# Reading a Nanobody Interface on a DUF190 Domain

A binder for this site has to satisfy two kinds of surface at once. Part of the target is greasy, built from aromatic and aliphatic side chains on a helix and neighboring strands. Around that patch lie acidic and basic residues, on the helix and in the loops. Greasy side chains need greasy partners, while charged ones need opposite charges or hydrogen bonds. A side chain that suits one spot may be wrong a few residues away.

The target is a DUF190 domain-containing protein from Sphingomonadales, and the sequence shown may be one domain of it.

Target sequence: MTAKSYSLLRIFTDELAMSGDRPVFEVILEKAKAHKLLGVTVLNGRVGFGHSKLIHASGFLDRNDPLVVEIVDEDERLRTFVTEINTIRSIGLITIAPVETLLGARDDQA

The binder is a nanobody, a single antibody domain that makes contact mainly through three loops, CDR1 to CDR3.

Starting nanobody sequence: QVQLVESGGGLVQAGGSLRLSCAASGSTSGIFSEGWYRQAPGKQRELVATILRSGSINYADSVKGRFTISRDNAKNTVYLQMNSLKPEDTAVYYCRHLRITPGDFAYYWGQGTQVTVSS

Here is the predicted structure of the unmutated complex.
Amino acid sequence: MTAKSYSLLRIFTDELAMSGDRPVFEVILEKAKAHKLLGVTVLNGRVGFGHSKLIHASGFLDRNDPLVVEIVDEDERLRTFVTEINTIRSIGLITIAPVETLLGARDDQA
Amino acid sequence: QVQLVESGGGLVQAGGSLRLSCAASGSTSGIFSEGWYRQAPGKQRELVATILRSGSINYADSVKGRFTISRDNAKNTVYLQMNSLKPEDTAVYYCRHLRITPGDFAYYWGQGTQVTVSS
């Protein structure tokens, strides 16, 4: 039985970012599902900025909240997945960090 | 599990206005995005407008300034006000919702409503 390394992938984007005529966060969700990743969580931020230096804030007018798409899965699977999304120009930052999974990891059945 | 019903389509002269409605029923918890898509004959379905749970709104460039998306949460209904209509706006308009739940997501589509803009 070989233990698999798990990681947390974070993809920093915002609500209005577009890839062609499709929202970037939707493209990420669809590609994650197509790659059969364990799951995906979308977090709304209230205020932030990224490499564009524009302040992203929630409000009543011209709203564009920050979003962080988080995925926990085997490190190798996440790194392969990043190759499918790293060409999307409007993604600001992608980070990966090791994690220890205590429940809900893929079954390692021999 | 979510049912969407569009209404408000029809025939209108160029320069006219229409208001589309999309009423949602069923399990509406977890709805993250609500929006309108359209498909003209021989073309791919394209995004027209979306409104997110947060209130953030996005419009296709071709409709900015002419179309307005809005939401009435009490009625579980999303609207598309279409002004200054052009013949190129002729299409079947579909309501779509994106539901995000732990570990998954799903798109829900209405049946579509025809909008025809005559010159």

Residues are numbered sequentially along each chain, not by an antibody scheme. Every structure and outcome here is computed, not measured: effects are judged by comparing how a structure prediction model rates each interface.

In the starting model, the binder's Phe32 and Leu98 cover the target's Phe25, and binder Phe105 lies against target Leu29, Glu30 and Lys33. Binder Arg96 pairs with target Glu26, and binder Asp104 with target Lys33. In CDR2, binder Ser54 and Ser56 bond to target Glu15 and Arg63.

## The greasy patch and its polar border

Trial 1 is F32T + L98R. In the starting design, the first current lead, Phe32 in CDR1 packs against target Phe25 and Val42, and Leu98 in CDR3 against target Phe25 and Glu26. The pair is predicted to bind much worse, so the lead stays. The model settles on no reliable placement for either new side chain. A likely reason is that a small polar group and a charged one replace two greasy contacts with Phe25.

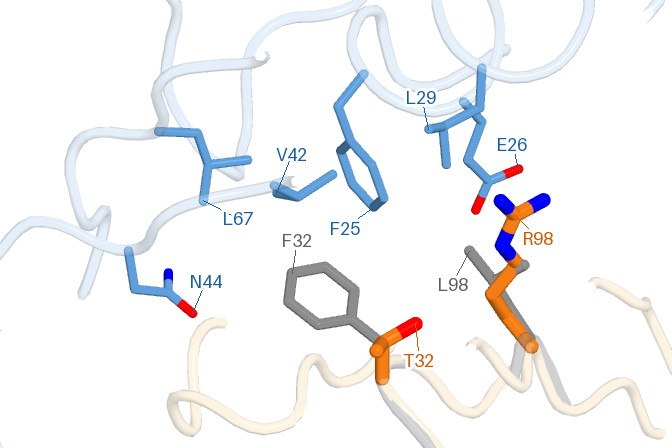
Close-up of F32T and L98R laid onto the earlier design's pose, with old side chains gray, new ones orange, and target residues Phe25, Glu26, Leu29, Val42, Asn44 and Leu67 blue. Here and below, any dashes link polar atoms that lie close in one sampled model; only those that persist from model to model count as bonds in the text.

Trial 2 combines S56Q + Y107D. Ser56 in CDR2 hydrogen-bonds to target Glu15 and to the backbone of target Arg63. Tyr107 in CDR3 hydrogen-bonds to target Glu26 and Glu30 and packs on Glu30. By the model, this version is far less likely to bind, and the lead is unchanged. Neither new contact set can be read with confidence. Asp107 probably suffers from repulsion, since it brings a negative charge toward two glutamates, but the pair does not show how much each substitution matters.

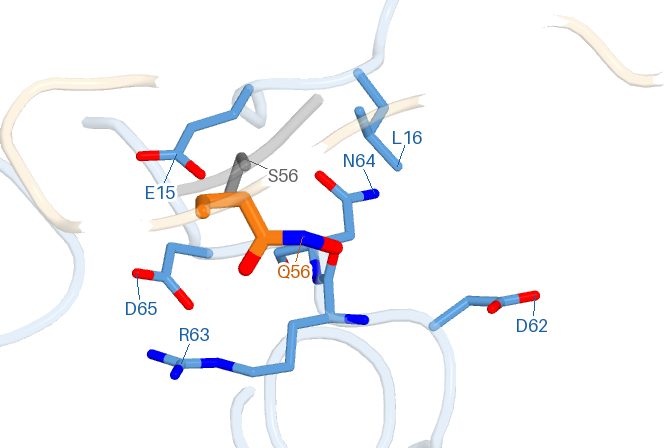
Close-up of S56Q near target residues Glu15, Leu16, Asp62, Arg63, Asn64 and Asp65.

Trial 3 keeps S56Q but joins it to R96N. Arg96, in CDR3, forms a salt bridge with target Glu26, and Ser56 has the bonds just described. The pair is predicted to destabilize the complex severely, and the lead holds. The new side chains again have no trustworthy positions. Asparagine carries no charge, so it cannot replace the salt bridge, which may explain part of the loss.

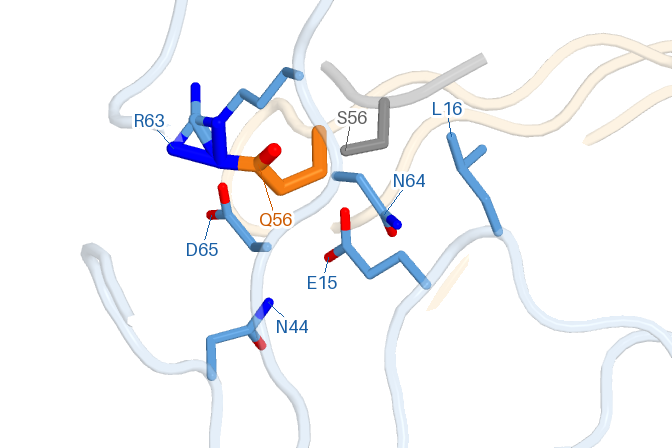
Close-up of S56Q near target residues Glu15, Leu16, Asn44, Arg63, Asn64 and Asp65.

Trial 4 is F32Y + F105T. Phe32 touches target Phe25 and Val42. Phe105 packs on target Leu29, Glu30 and Lys33, and its backbone hydrogen-bonds to Lys33. The result is predicted to bind much more weakly, so nothing is carried forward. The model gives no dependable contacts for Tyr32 or Thr105. Tyrosine stays aromatic, whereas threonine gives up most of a large greasy surface; that makes F105T a plausible contributor, though the pair cannot prove it.

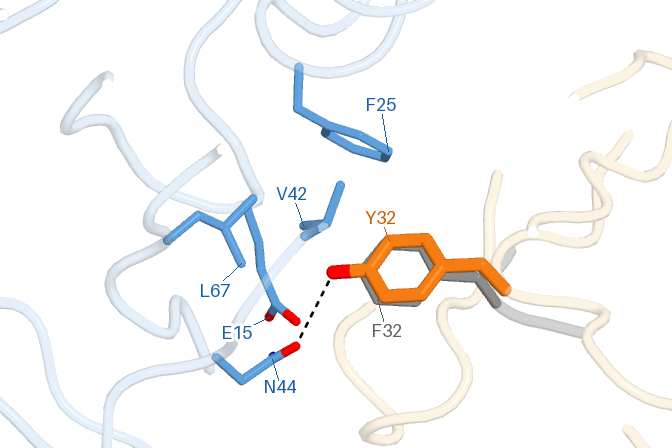
Close-up of F32Y near target residues Glu15, Phe25, Val42, Asn44 and Leu67.

## Small residues at the loop edges

Trial 5 is G55L + G103D. Gly55 in CDR2 has no steady contact with the target, while Gly103 in CDR3 lies lightly against target Leu38, Gly39 and Val40. The double substitution is predicted to bind far worse, and the lead remains. Both new side chains are left without a clear pose. Glycine has no side chain, so either replacement adds bulk, and the added size may not be tolerated.

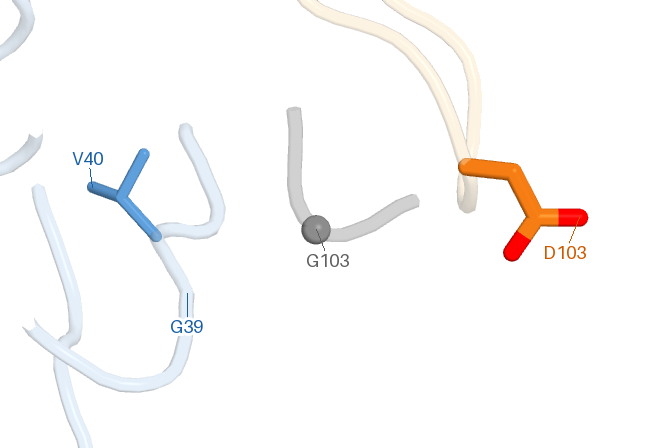
Close-up of G103D laid onto the earlier design's pose, near target residues Gly39 and Val40.

Trial 6 changes one residue, S33N. Ser33, in CDR1, makes only slight contact with target Glu26. Even so, the variant is predicted to destabilize the complex greatly, and it is set aside. Asn33 has no confident placement, so the contacts do not explain the result. The larger side chain may simply fit poorly.

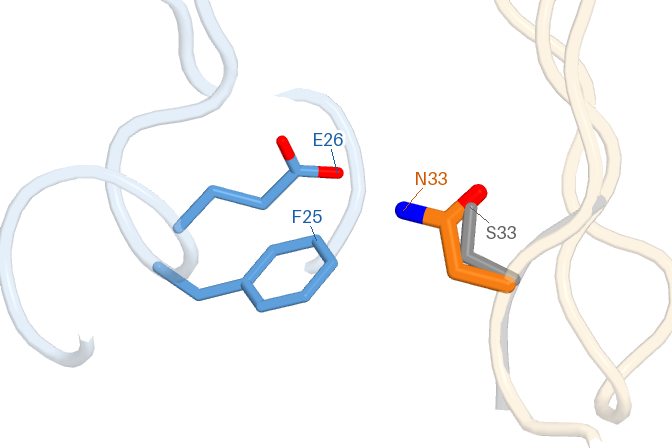
Close-up of S33N laid onto the earlier design's pose, near target residues Phe25 and Glu26.

Trial 7 pairs S56D + R96H. It alters the serine that bonds to target Glu15 and Arg63 and the arginine that pairs with target Glu26. By the model, the variant is much less likely to bind, so the lead stands. No reliable new contacts emerge. Asp56 would place a negative charge beside Glu15, and histidine is a weaker positive partner than arginine; either could contribute.

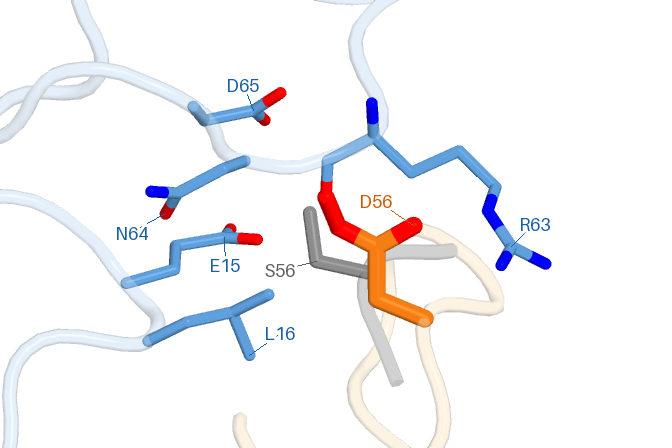
Close-up of S56D near target residues Glu15, Leu16, Arg63, Asn64 and Asp65.

Trial 8 returns to Gly103 with G103N alone. The glycine still has only its light touch on target Leu38, Gly39 and Val40. The substitution is predicted to bind much more weakly, and the lead does not change. Asn103 cannot be placed confidently, but it is uncharged, so charge is not needed to explain the loss. Added size is the simpler inference.

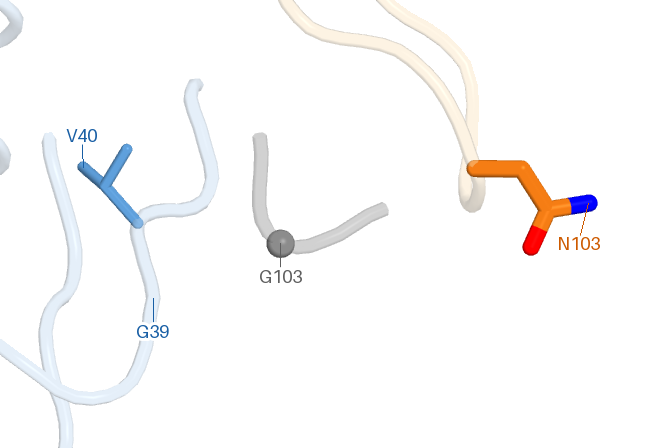
Close-up of G103N laid onto the earlier design's pose, near target residues Gly39 and Val40.

## The CDR2 rim and the tip of CDR3

Trial 9 is S54R + I100L. Ser54 hydrogen-bonds to target Glu15, and its backbone bonds to target Arg63. Ile100, in CDR3, lightly touches target Leu29 and Val42. The pair is predicted to bind better and becomes the current lead. Arg54 now forms a salt bridge with target Asp65, bonds to the backbone of target Gly45 and packs on Asn44, despite lying near the like-charged Arg46 of the target. Leu100 packs on Val42, and the backbone of Gly103 bonds to that of Val40. The new charge pairing and greasy contact both suit their surroundings, but their shares cannot be separated.

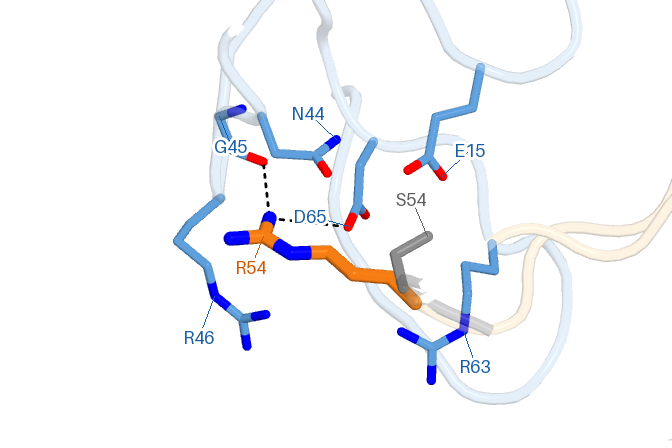
Close-up of S54R near target residues Glu15, Asn44, Gly45, Arg46, Arg63 and Asp65.

Trial 10 tests R54K on that lead, whose Arg54 has the contacts just listed. The variant is predicted to bind worse, so Arg54 stays. Lys54 keeps only the packing on target Asn44, although binder Leu98 gains contact with target Glu26. Lysine is also positive, so charge alone does not seem to be enough; losing the salt bridge and hydrogen bonds is the likely cost.

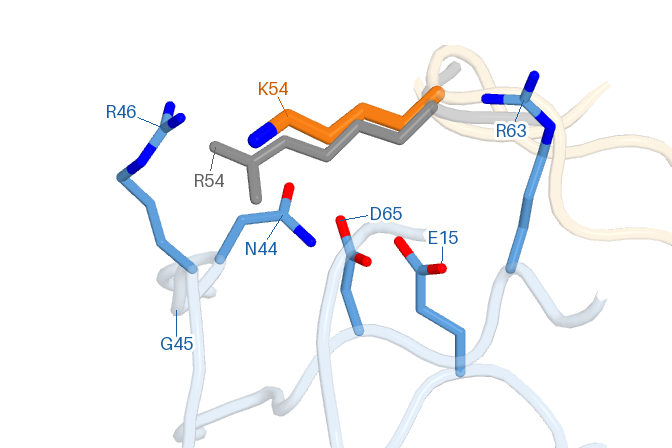
Close-up of R54K near target residues Glu15, Asn44, Gly45, Arg46, Arg63 and Asp65.

Trial 11 is N58Y. Asn58, at the end of CDR2, packs on target Leu16 and Met18. The substitution is predicted to stabilize the complex, and it is carried forward. Tyr58 packs on Met18, while binder Ser56 takes up contact with Leu16. Binder Glu46 also no longer sits close to the like-charged target Asp21. A large aromatic ring is probably a better partner for methionine than a small polar amide.

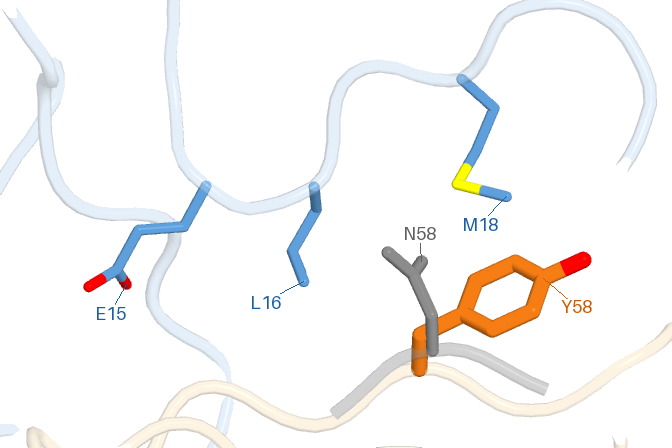
Close-up of N58Y near target residues Glu15, Leu16 and Met18.

Trial 12 joins D104E + Y107N, both in CDR3. Asp104 forms a salt bridge with target Lys33, and Tyr107 hydrogen-bonds to and packs on target Glu30. The pair is predicted to bind far worse, leaving the lead as it was. Neither replacement has a confident pose. Glutamate keeps the negative charge but is longer, and asparagine lacks the aromatic ring; the data do not say which change does more harm.

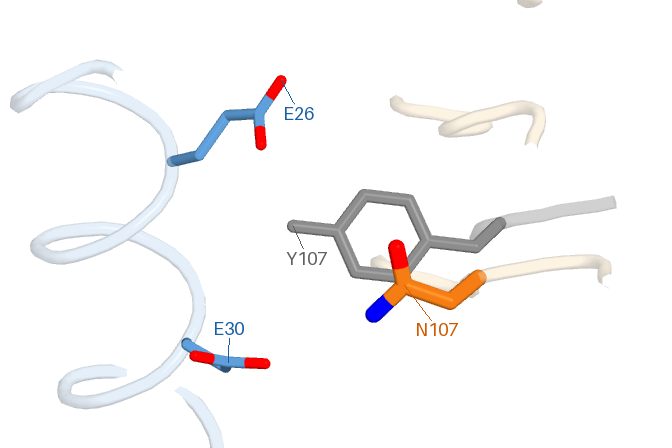
Close-up of Y107N near target residues Glu26 and Glu30.

Trial 13 is L52Y + R54S, both in CDR2. Leu52 packs on target Glu15 and Phe25. Arg54 packs on target Asn44 and pairs with Asp65, with target Arg46 uncomfortably near. Together the substitutions are predicted to bind more tightly, and the variant becomes the current lead. Tyr52 packs on Glu15, Leu16 and Phe25 and hydrogen-bonds to the backbone of Glu15. Ser54 regains its bond to Glu15 and its backbone bond to Arg63, and also packs on Asp65. Ser56 loses its packing on Leu16. Tyrosine can offer both a ring and a polar group, which suits this mixed spot, but the gain belongs to the pair.

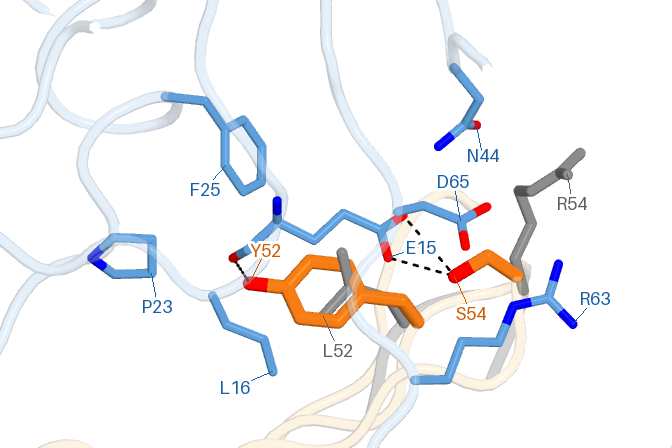
Close-up of L52Y and R54S near target residues Glu15, Leu16, Pro23, Phe25, Asn44, Arg63 and Asp65.

## The serine pair and the CDR3 contacts

Trial 14 is S54D + S56W. Both serines bond to target Glu15 and engage Arg63, and Ser54 also packs on Asp65. The variant is predicted to destabilize the complex strongly, and the serines stay. The model finds no dependable pose for either new residue. Asp54 would face acidic Glu15 and Asp65, and Trp56 is far bulkier than serine, so repulsion and crowding are both plausible.

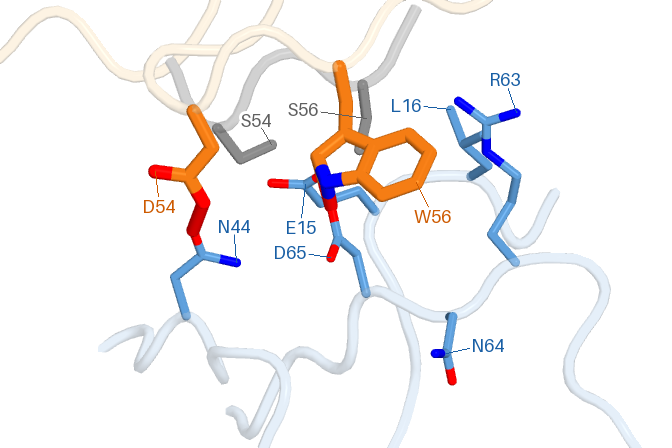
Close-up of S54D and S56W near target residues Glu15, Leu16, Asn44, Arg63, Asn64 and Asp65.

Trial 15 is L100I + G103K. Leu100 packs on target Val42, and the backbone of Gly103 bonds to that of target Val40. The pair is less likely to bind, by the model, and is not adopted. Ile100 still packs on Val42, but Lys103 only grazes target Leu38 and Gly39. The Val40 bond disappears, as does the backbone bond from binder Phe105 to target Lys33. Those losses probably matter.

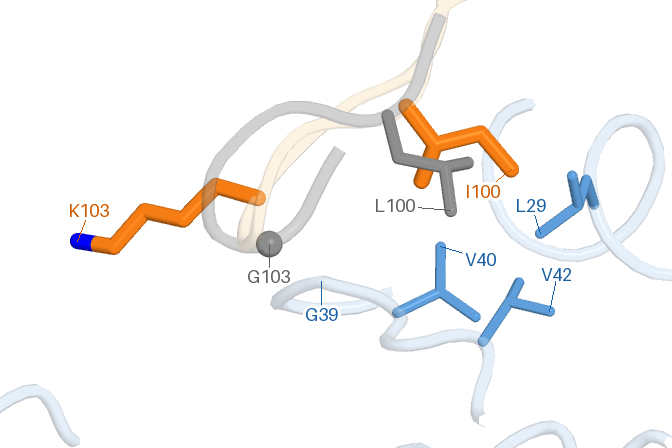
Close-up of L100I and G103K near target residues Leu29, Gly39, Val40 and Val42.

Trial 16 isolates position 96 with R96F, replacing the arginine that pairs with target Glu26. The variant is predicted to bind much worse, and Arg96 remains. Phe96 has no steady target contact, and binder Tyr107 loses its packing on target Glu30. A greasy ring cannot answer Glu26's negative charge.

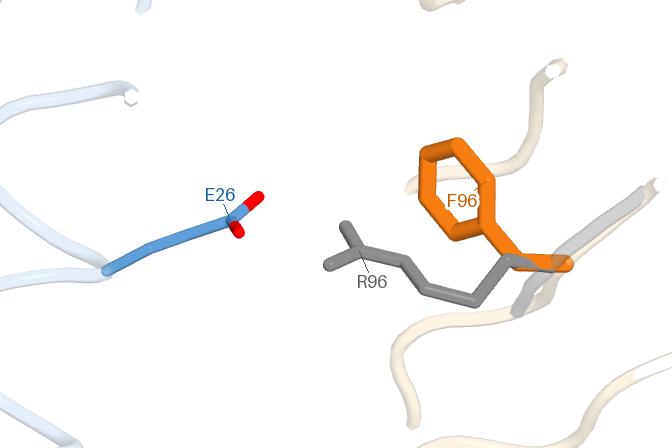
Close-up of R96F near target residue Glu26.

Trial 17 tries R96Y against the same salt bridge. It, too, is predicted to weaken binding greatly, so the lead keeps its arginine. Tyr96 only brushes Glu26, while binder Tyr37 gains a hydrogen bond to target Arg22. That gain evidently does not compensate. A polar group on the ring seems a poor substitute for a full positive charge.

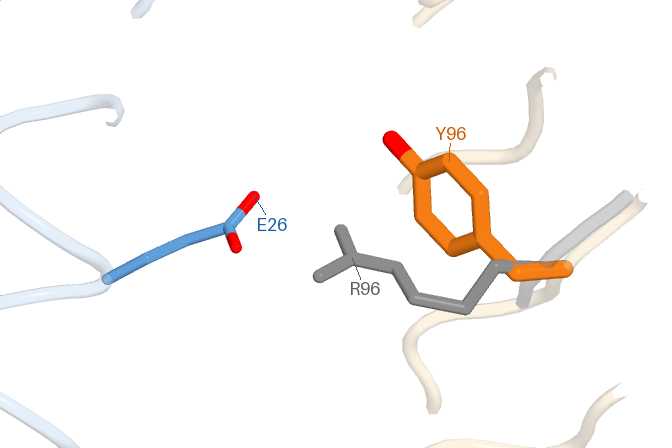
Close-up of R96Y near target residue Glu26.

Trial 18 is S54H + L100W. Ser54 has its contacts with target Glu15, Arg63 and Asp65, and Leu100 packs on target Val42. The combination is far less likely to bind, by the model, and the lead persists. His54 keeps the backbone bond to Arg63 and packs on Asn44, but loses Glu15 and Asp65. Trp100 reaches Leu29 as well as Val42, and binder Asp104 packs on Lys33. However, the backbone bonds from Gly103 to Val40 and from Phe105 to Lys33 are gone. The bulk of tryptophan may disturb the loop.

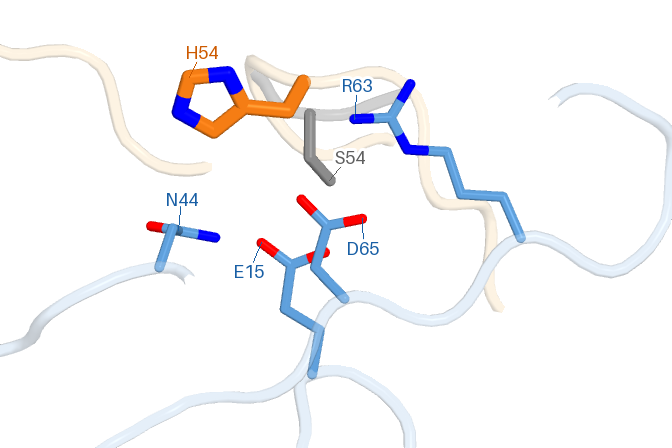
Close-up of S54H near target residues Glu15, Asn44, Arg63 and Asp65.

Trial 19 is S54Q + I57G, with Ser54 in the same role and Ile57, also in CDR2, lightly touching target Leu16. The pair is predicted to bind worse, and the lead is retained. Gln54 keeps only the backbone bond to Arg63, and Ser56 loses its bond to that residue's backbone. Gly57 still touches Leu16 lightly. Lost polar contacts are the likely cause, though the two substitutions are not separated.

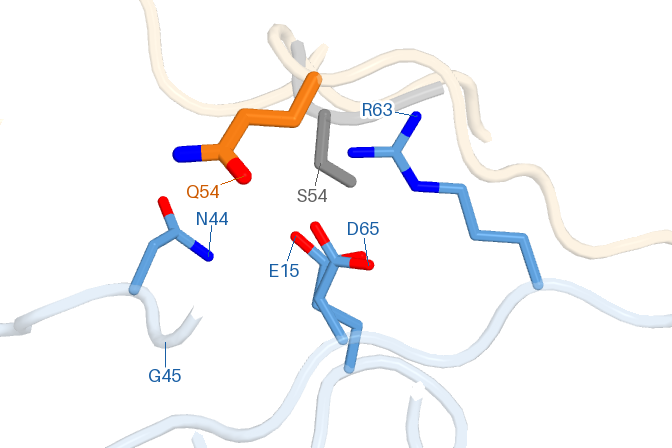
Close-up of S54Q near target residues Glu15, Asn44, Gly45, Arg63 and Asp65.

## The assembled interface

The best design overall is the one from trial 13. It differs from the start by L52Y + N58Y + I100L, with Ser54 restored, and is predicted to bind far better than the starting design.

Final nanobody sequence: QVQLVESGGGLVQAGGSLRLSCAASGSTSGIFSEGWYRQAPGKQRELVATIYRSGSIYYADSVKGRFTISRDNAKNTVYLQMNSLKPEDTAVYYCRHLRLTPGDFAYYWGQGTQVTVSS

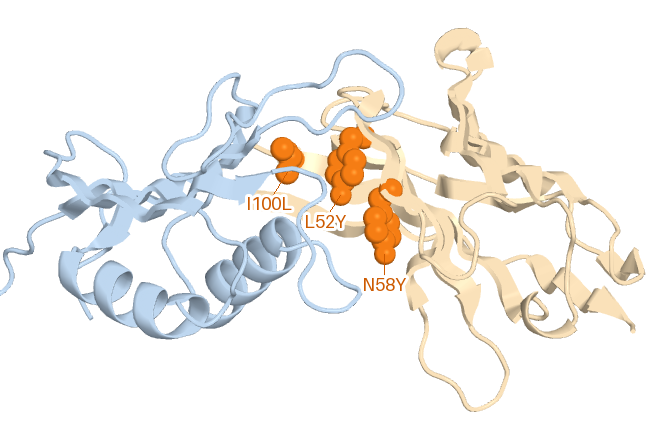
The whole final complex, with the target pale blue, the binder pale orange, and the side chains that differ from the start shown as orange spheres.

## What this target wants from a binder

The predictions favor a greasy core ringed by matched polar contacts. Phe32, Leu98 and Phe105 cover the target's Phe25, Val42 and Leu29, and the polar or charged replacements tried there all come in losing pairs. Leu100 suits Val42; isoleucine and tryptophan do worse, but always alongside another substitution.

The clearest charge lesson is at position 96, where Arg96 answers Glu26. Phenylalanine and tyrosine each fail alone in the predictions, and asparagine and histidine fail in pairs. Asp104 facing Lys33 and Tyr107 facing Glu30 also look worth keeping, though they are only tested together or with other changes.

In CDR2, an aromatic residue at position 58 is favored against Met18 on its own evidence. Tyr52 looks useful beside Glu15 and Phe25, but shares its gain with the return of Ser54. Small, hydrogen-bonding serines suit positions 54 and 56 near Glu15 and Arg63. Arginine at 54 also serves in an earlier lead, where lysine does not match it.

Finally, the predictions advise against bulk where the loops run close to the target. Gly103 and Ser33 each tolerate asparagine badly, even though their own contacts are slight. Extra negative charge near Glu15, Glu26, Glu30 or Asp65 is also best avoided, although the trials that add it always change something else too.